# Reading the interface of a minibinder for LptC

The starting design is a 65-residue minibinder for LptC, the periplasmic protein of the LPS export ABC transporter, from a Sphingobacteriales bacterium. Its second strand pairs with a target strand, while its helix lies along a largely hydrophobic face of the target's sheet. All structures and binding effects here are computed, and none is measured.

Target sequence: MAALLWGCFFLVSCENDIHEVQSLSKQPLNVEVMDTVTSYLSQGGKTKAKLSSIYMVRTQDTLPRVEFPKSLHVDFYSDSATLESFLDARYAKYFEGRNQVFLRDSVKVFNIKGDTLWTNELWWDQGQQKFYTDKAFRVWQHDKYIVGTGLEAGQDLKWYKMKNVNNSIIDVPANQFPQ

Starting binder: MQKIRFELTFKGRRYRLYVEVKPRRRGRGSRRRDELVVELAEFQVMLLEMEEVLSDLLSDSEEEQ

The predicted pose of the binder on its target:
């Protein structure tokens, strides 16, 4: 009589085995891992940026995003094809649907003149055309050294707001900040 | 190692991308690689725009003046 429950077994055909298998195989499609990424961006036949990372994760779930959980390094080039500046971060994330970039864990921007911005966390918001941080930041310019928390700069490019500048550290001679 | 060349227009500007990637898992075909390349291009353009603003800020120490 278990054979009549076998008639319930061809409800296995109701399983839609192919559909369920396809559904299971789609779970790996939500996440894509790359062990090495190098990407050259050019405009007008000239390289503008070179991105590199040892580990990239692309996730396509309810919040589509690309993450660099171990490192991100980007070289930026002048119109003369010479290195002009670079960006380092230990973590980066790009929110595809929001056009937002998030960087954290020792974010550094250097230029060839020696000017440096360091911060624990940095946001770039394409929709608002501004970058900001609520965290500590440090700026080296020539012989100036500015330390504070909270920095915001808008797309108009020539303005910024610093919420808290630590006067006890301004103009402290830098000993050896890693270059 | 996969090598991909791609052109795109983003915000009225024409860019070319050359990408070398080492997928940990097998690829899903050219369509998924097109999506990845577009995402990388957009990300790099945004980083380039951000760097331009940051570079201007760092180079122009007189914004308080």

Binder R16, Y18, E20, K22 and R24 make backbone hydrogen bonds along the target from V33 to S42. On the helix, F43, M46, L47, M50 and L54 rest against aromatic and aliphatic target side chains. This design is the current lead until a round improves on it.

## Round 1: Y18G + R24H + M50I

Does Y18G + R24H + M50I give better predicted affinity than the current lead has?

Result: No, far poorer predicted affinity, and the changes are dropped.

In the lead, binder Y18 lies against target Y40, loop residue R24 forms a salt bridge with target D35, and M50 meets target L103, L122 and W124. The variant cannot be placed reliably. Glycine removes a ring and favors strands poorly, histidine is mostly uncharged, and isoleucine branches near the helix backbone, so any of them could contribute.

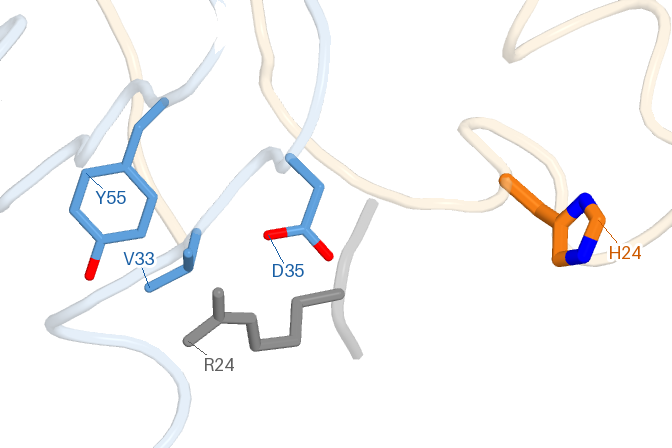
R24H is overlaid on the earlier pose near target V33, D35 and Y55, with the old side chain gray, the new one orange and target residues blue. Here and below, any dashes link polar atoms that lie close in one sampled model; the description keeps to bonds found in a majority of the models.

## Round 2: E20Y + S61H

Does modelled binding survive E20Y + S61H intact?

Result: Yes, it is predicted to hold without improving, so the lead stays.

Binder Y20 keeps the backbone bond to target T38 and adds contact with target Y40. Late in the helix, H61 loses serine's faint contact with target Q141. Binder V19 also leaves target S39, which may offset the added packing.

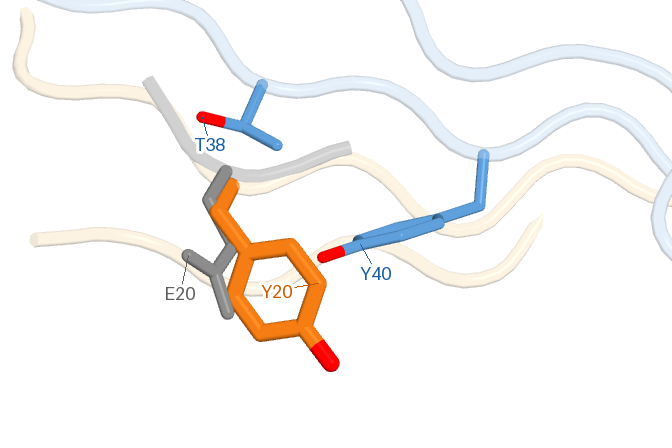
E20Y is shown with target T38 and Y40.

## Round 3: M46L + S61D

What's the likely effect of M46L + S61D?

Result: Likely no real change in predicted binding, and neither is kept.

Binder L46 touches target Y94, N99, V101 and Q126, as methionine does, and adds a backbone hydrogen bond to target W124. Either hydrophobic side chain seems to fit. Binder D61 only grazes target Q141 and K144.

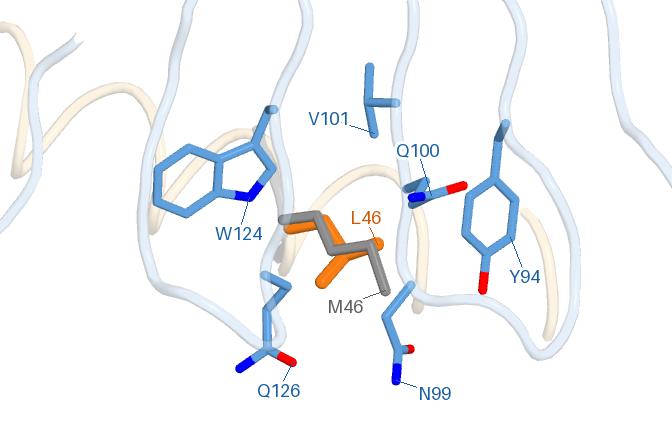
M46L is shown among target Y94, N99, Q100, V101, W124 and Q126.

## Round 4: R16V + E20V + S59W

Does R16V + E20V + S59W raise predicted affinity above the current lead's?

Result: No, predicted affinity is much poorer, and the lead stands.

Binder R16 and E20 originally pair with target S42 and T38 through the backbone, while helix residue S59 skims target Q141. No dependable pose emerges afterward. Valine usually suits strands and can make the same backbone bonds, so these contacts do not explain the loss.

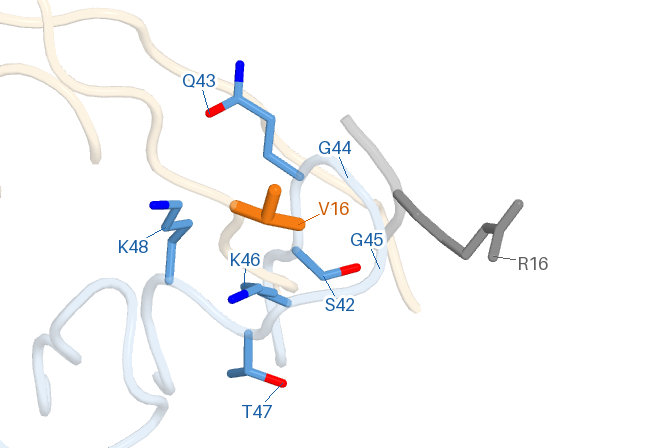
R16V is overlaid on the earlier pose beside target residues S42 through K48.

## Round 5: R33Y + L48K

Does modelled binding come through R33Y + L48K intact?

Result: Yes, it is predicted to stay about level, and the lead is unchanged.

On the helix, binder position 33 trades a salt bridge with target E32 for packing against target M34. The binder's new K48 loses contact with the target's own K48 but still touches target F76, plausibly through lysine's hydrocarbon stem.

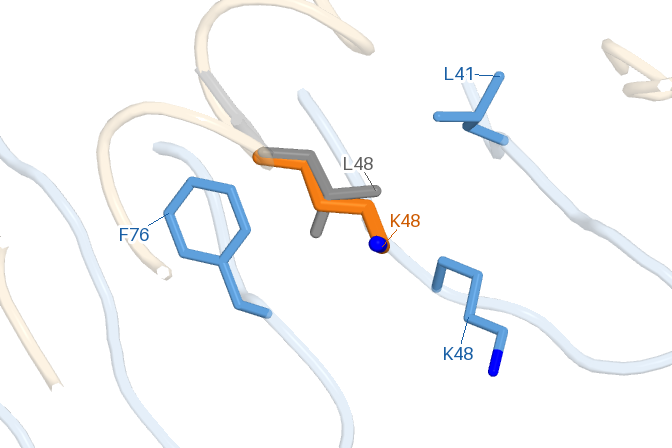
Binder L48K is shown with target L41, K48 and F76.

## Round 6: R32K + Q44N

What's the likely effect of R32K + Q44N?

Result: Likely little difference in computed binding, so both are set aside.

Binder K32 escapes arginine's closeness to the positive target R58 and hydrogen-bonds to the backbone of target L29. The shorter N44 still reaches target S39, L41 and L51 but loses the bond to the S39 backbone. Binder E39 also loses its salt bridge with target R58. Gains and losses may cancel.

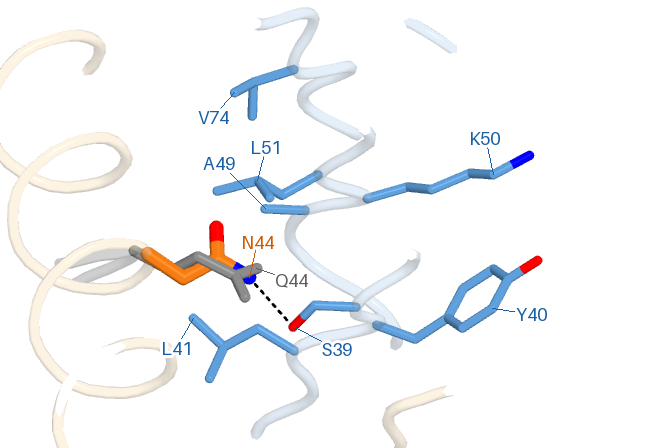
Q44N is shown with target S39, Y40, L41, A49, K50, L51 and V74.

## Round 7: R32Q + Q44M

Does R32Q + Q44M give better predicted affinity than the current lead has?

Result: Yes, better predicted affinity, and this variant becomes the current lead.

Binder M44 gives up glutamine's hydrogen bonds to target S39 but extends its packing from S39, L41 and L51 to A49 and K50. Nearby, binder L40 settles against target S39 and L51. A flexible nonpolar side chain may suit this patch better than an amide. Neutral Q32 also removes a like charge near target R58, so neither change can take sole credit.

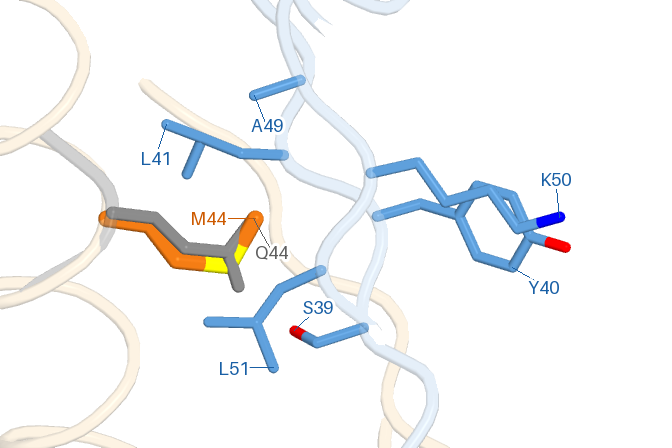
Q44M is shown with target S39, Y40, L41, A49, K50 and L51.

## Round 8: R33K + M44Q + L58I

Does modelled binding survive R33K + M44Q + L58I intact?

Result: No, it is predicted to weaken greatly, and the lead keeps M44.

The pose shifts, and none of these helix positions holds a steady contact. Gone are binder M44's packing, R33's slight touch on target E32, and L58's contacts with target D115 and Q141. Glutamine at 44 sits in the starting interface, so that reversal alone probably does not explain the shift.

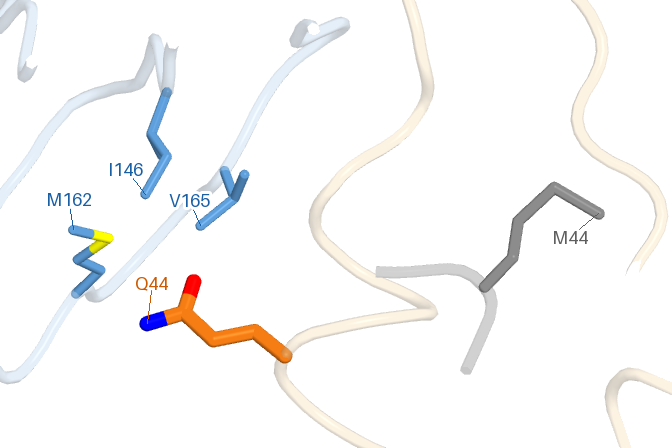
M44Q is shown with the old binder overlaid on the variant's pose, alongside target I146, M162 and V165.

## Round 9: R16S + V53A + L54M

What's the likely effect of R16S + V53A + L54M?

Result: Likely no real change in predicted binding, so the lead remains.

Binder S16 preserves backbone pairing with target S42. The smaller A53 retains target W124 but loses F131 and G154, while M54 adds target L117 to V109 and F131. One helix position may be compensating for its neighbor.

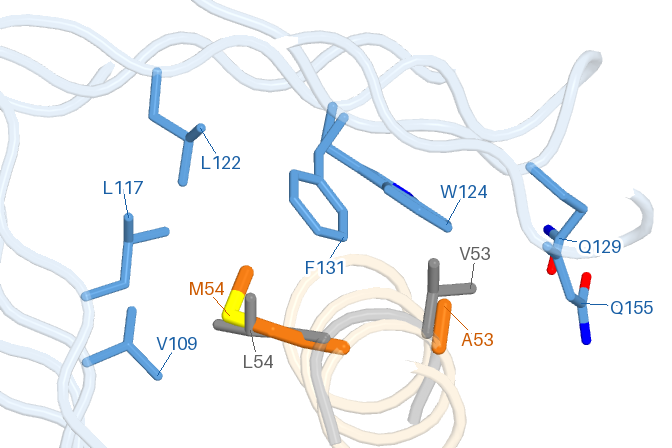
V53A + L54M is shown with target V109, L117, L122, W124, Q129, F131 and Q155.

## Round 10: R33K + E39K + E42L

Does R33K + E39K + E42L improve on the current lead's predicted affinity?

Result: No, predicted affinity is about equal, and nothing carries forward.

Reversing the charge at binder position 39 swaps one like-charged neighbor, target E96, for another, target R58. Binder L42 replaces a hydrogen bond to target Y94 with packing, and K33 stays marginal beside target E32. These look like even trades.

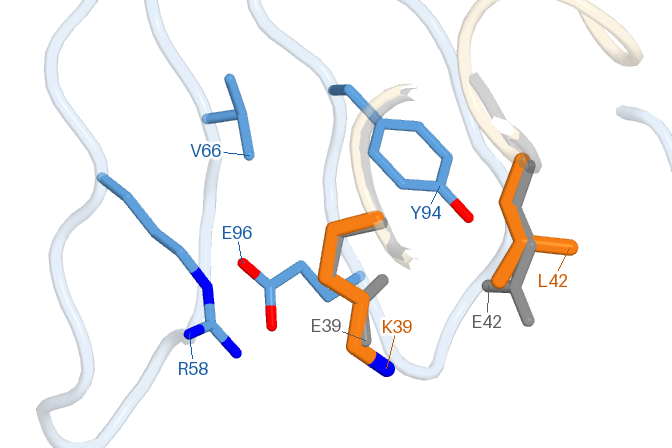
E39K + E42L is shown with target R58, V66, Y94 and E96.

## Round 11: R16Y + E20L + F43H

Does modelled binding withstand R16Y + E20L + F43H?

Result: Yes, it is predicted to remain much the same, leaving the lead in place.

Binder Y16 and L20 keep their pairing with target S42 and T38, as befits backbone bonds. On the helix, the smaller, more polar H43 retains target F68, Y94 and V101 but loses L51 and L72. Its ring may preserve enough of phenylalanine's fit.

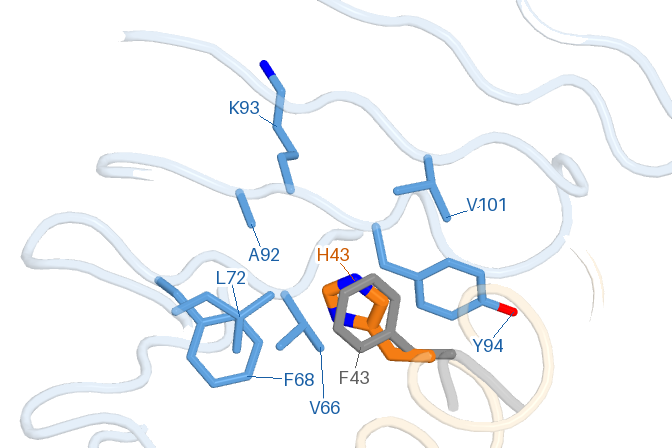
F43H is shown among target V66, F68, L72, A92, K93, Y94 and V101.

## Round 12: Y18L + E42L

What's the likely effect of Y18L + E42L?

Result: Likely similar computed binding, and neither change is adopted.

Binder L18 keeps both the backbone bond and the packing with target Y40, suggesting that an aromatic ring is optional here. L42 again exchanges its hydrogen bond to target Y94 for nonpolar contact.

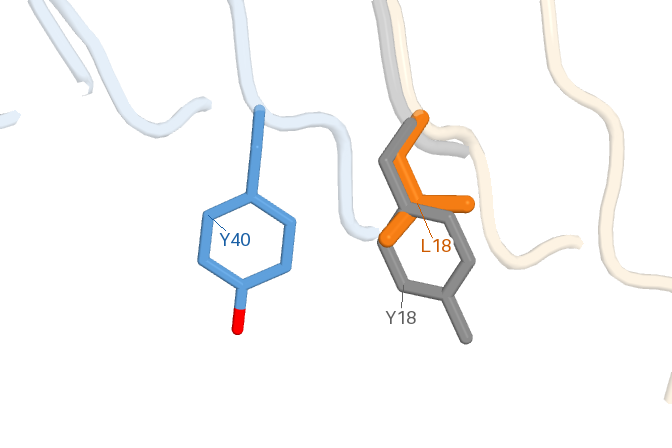
Y18L is shown beside target Y40.

## Round 13: R13K + D60E

Does R13K + D60E give better predicted affinity than the current lead has?

Result: No, about equal predicted affinity, so the lead holds.

Both changes conserve charge at the fringe of the interface, which probably limits their effect. Binder strand position 13 brushes target Q43 either way, and helix position 60 goes from no stable contact to just reaching target K158.

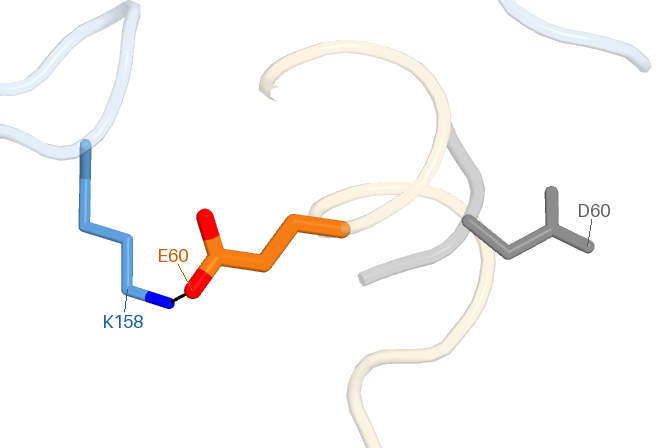
D60E is shown near target K158, with the old binder overlaid on the variant's pose.

## Round 14: K11Q + E39K + E63P

Does modelled binding survive K11Q + E39K + E63P intact?

Result: Yes, and it is predicted to improve, making this variant the current lead.

In the binder's loops, Q11 turns a glancing contact into a hydrogen bond with target Q126, and P63 rests against target K144 where glutamate has no steady partner. K39 still touches target E96, now without like-charge repulsion. E39K brings no net gain with different companions in round 10, so the loop changes may matter, though none is tested alone.

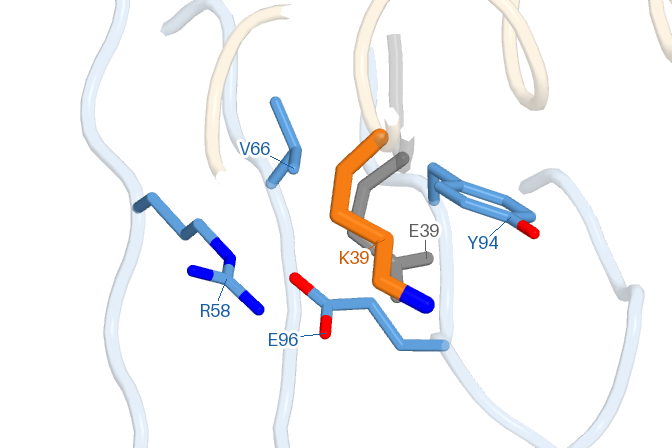
E39K is shown with target R58, V66, Y94 and E96.

## Round 15: R14K + V53I + E62R

What's the likely effect of R14K + V53I + E62R?

Result: Likely no real change in predicted binding, and the lead is retained.

Binder I53 adds target Q129 and G154 to valine's W124, F131 and Q155, but binder E49 loses its hydrogen bond to Q129, perhaps offsetting this. Strand residue K14 remains peripheral by target S42 and Q43, and loop residue R62 only just reaches target H142.

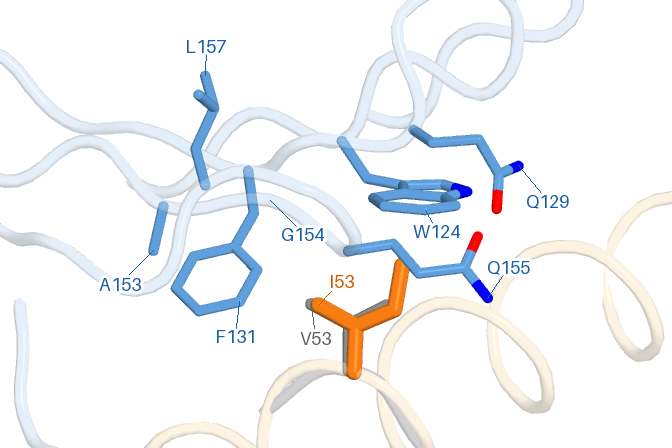
V53I is shown with target W124, Q129, F131, A153, G154, Q155 and L157.

## The final design

The best design overall is the round 14 lead, carrying K11Q + R32Q + E39K + Q44M + E63P. It is predicted to bind better than the start, with a confidently modelled interface.

Final binder: MQKIRFELTFQGRRYRLYVEVKPRRRGRGSRQRDELVVKLAEFMVMLLEMEEVLSDLLSDSEPEQ

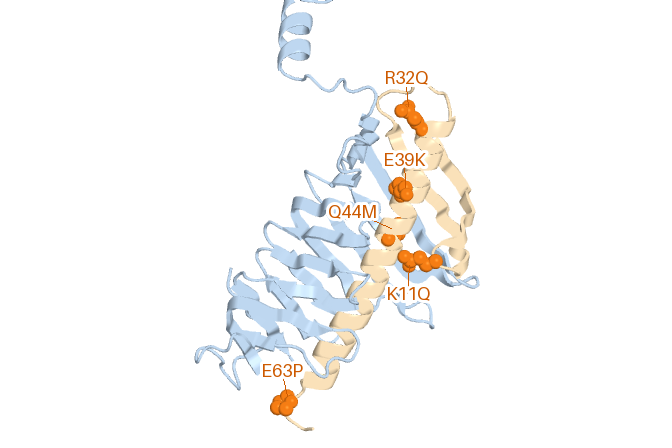
The whole final complex shows the target in pale blue and the binder in pale orange, with side chains that differ from the start as orange spheres.

## What this target wants from a binder

The predictions favor backbone pairing from binder positions 16 to 24 along target V33 to S42. Side chains here have some freedom: serine or tyrosine is tolerated at 16, leucine at 18, and tyrosine or leucine at 20.

They also favor a mostly hydrophobic helix face at binder positions 43, 44, 46, 47, 50, 53, 54 and 57, covering target L51, F68, F76, Y94, W124 and F131. Methionine at 44 together with neutral glutamine at 32 is preferred. Around that core, the favored combination is a hydrogen-bonding glutamine at 11 by target Q126, lysine at 39 by target E96, and proline at 63 by target K144.

The predictions argue against Y18G + R24H + M50I, R16V + E20V + S59W, and R33K + M44Q + L58I. Each set unsettles the whole pose, although no single change can be blamed.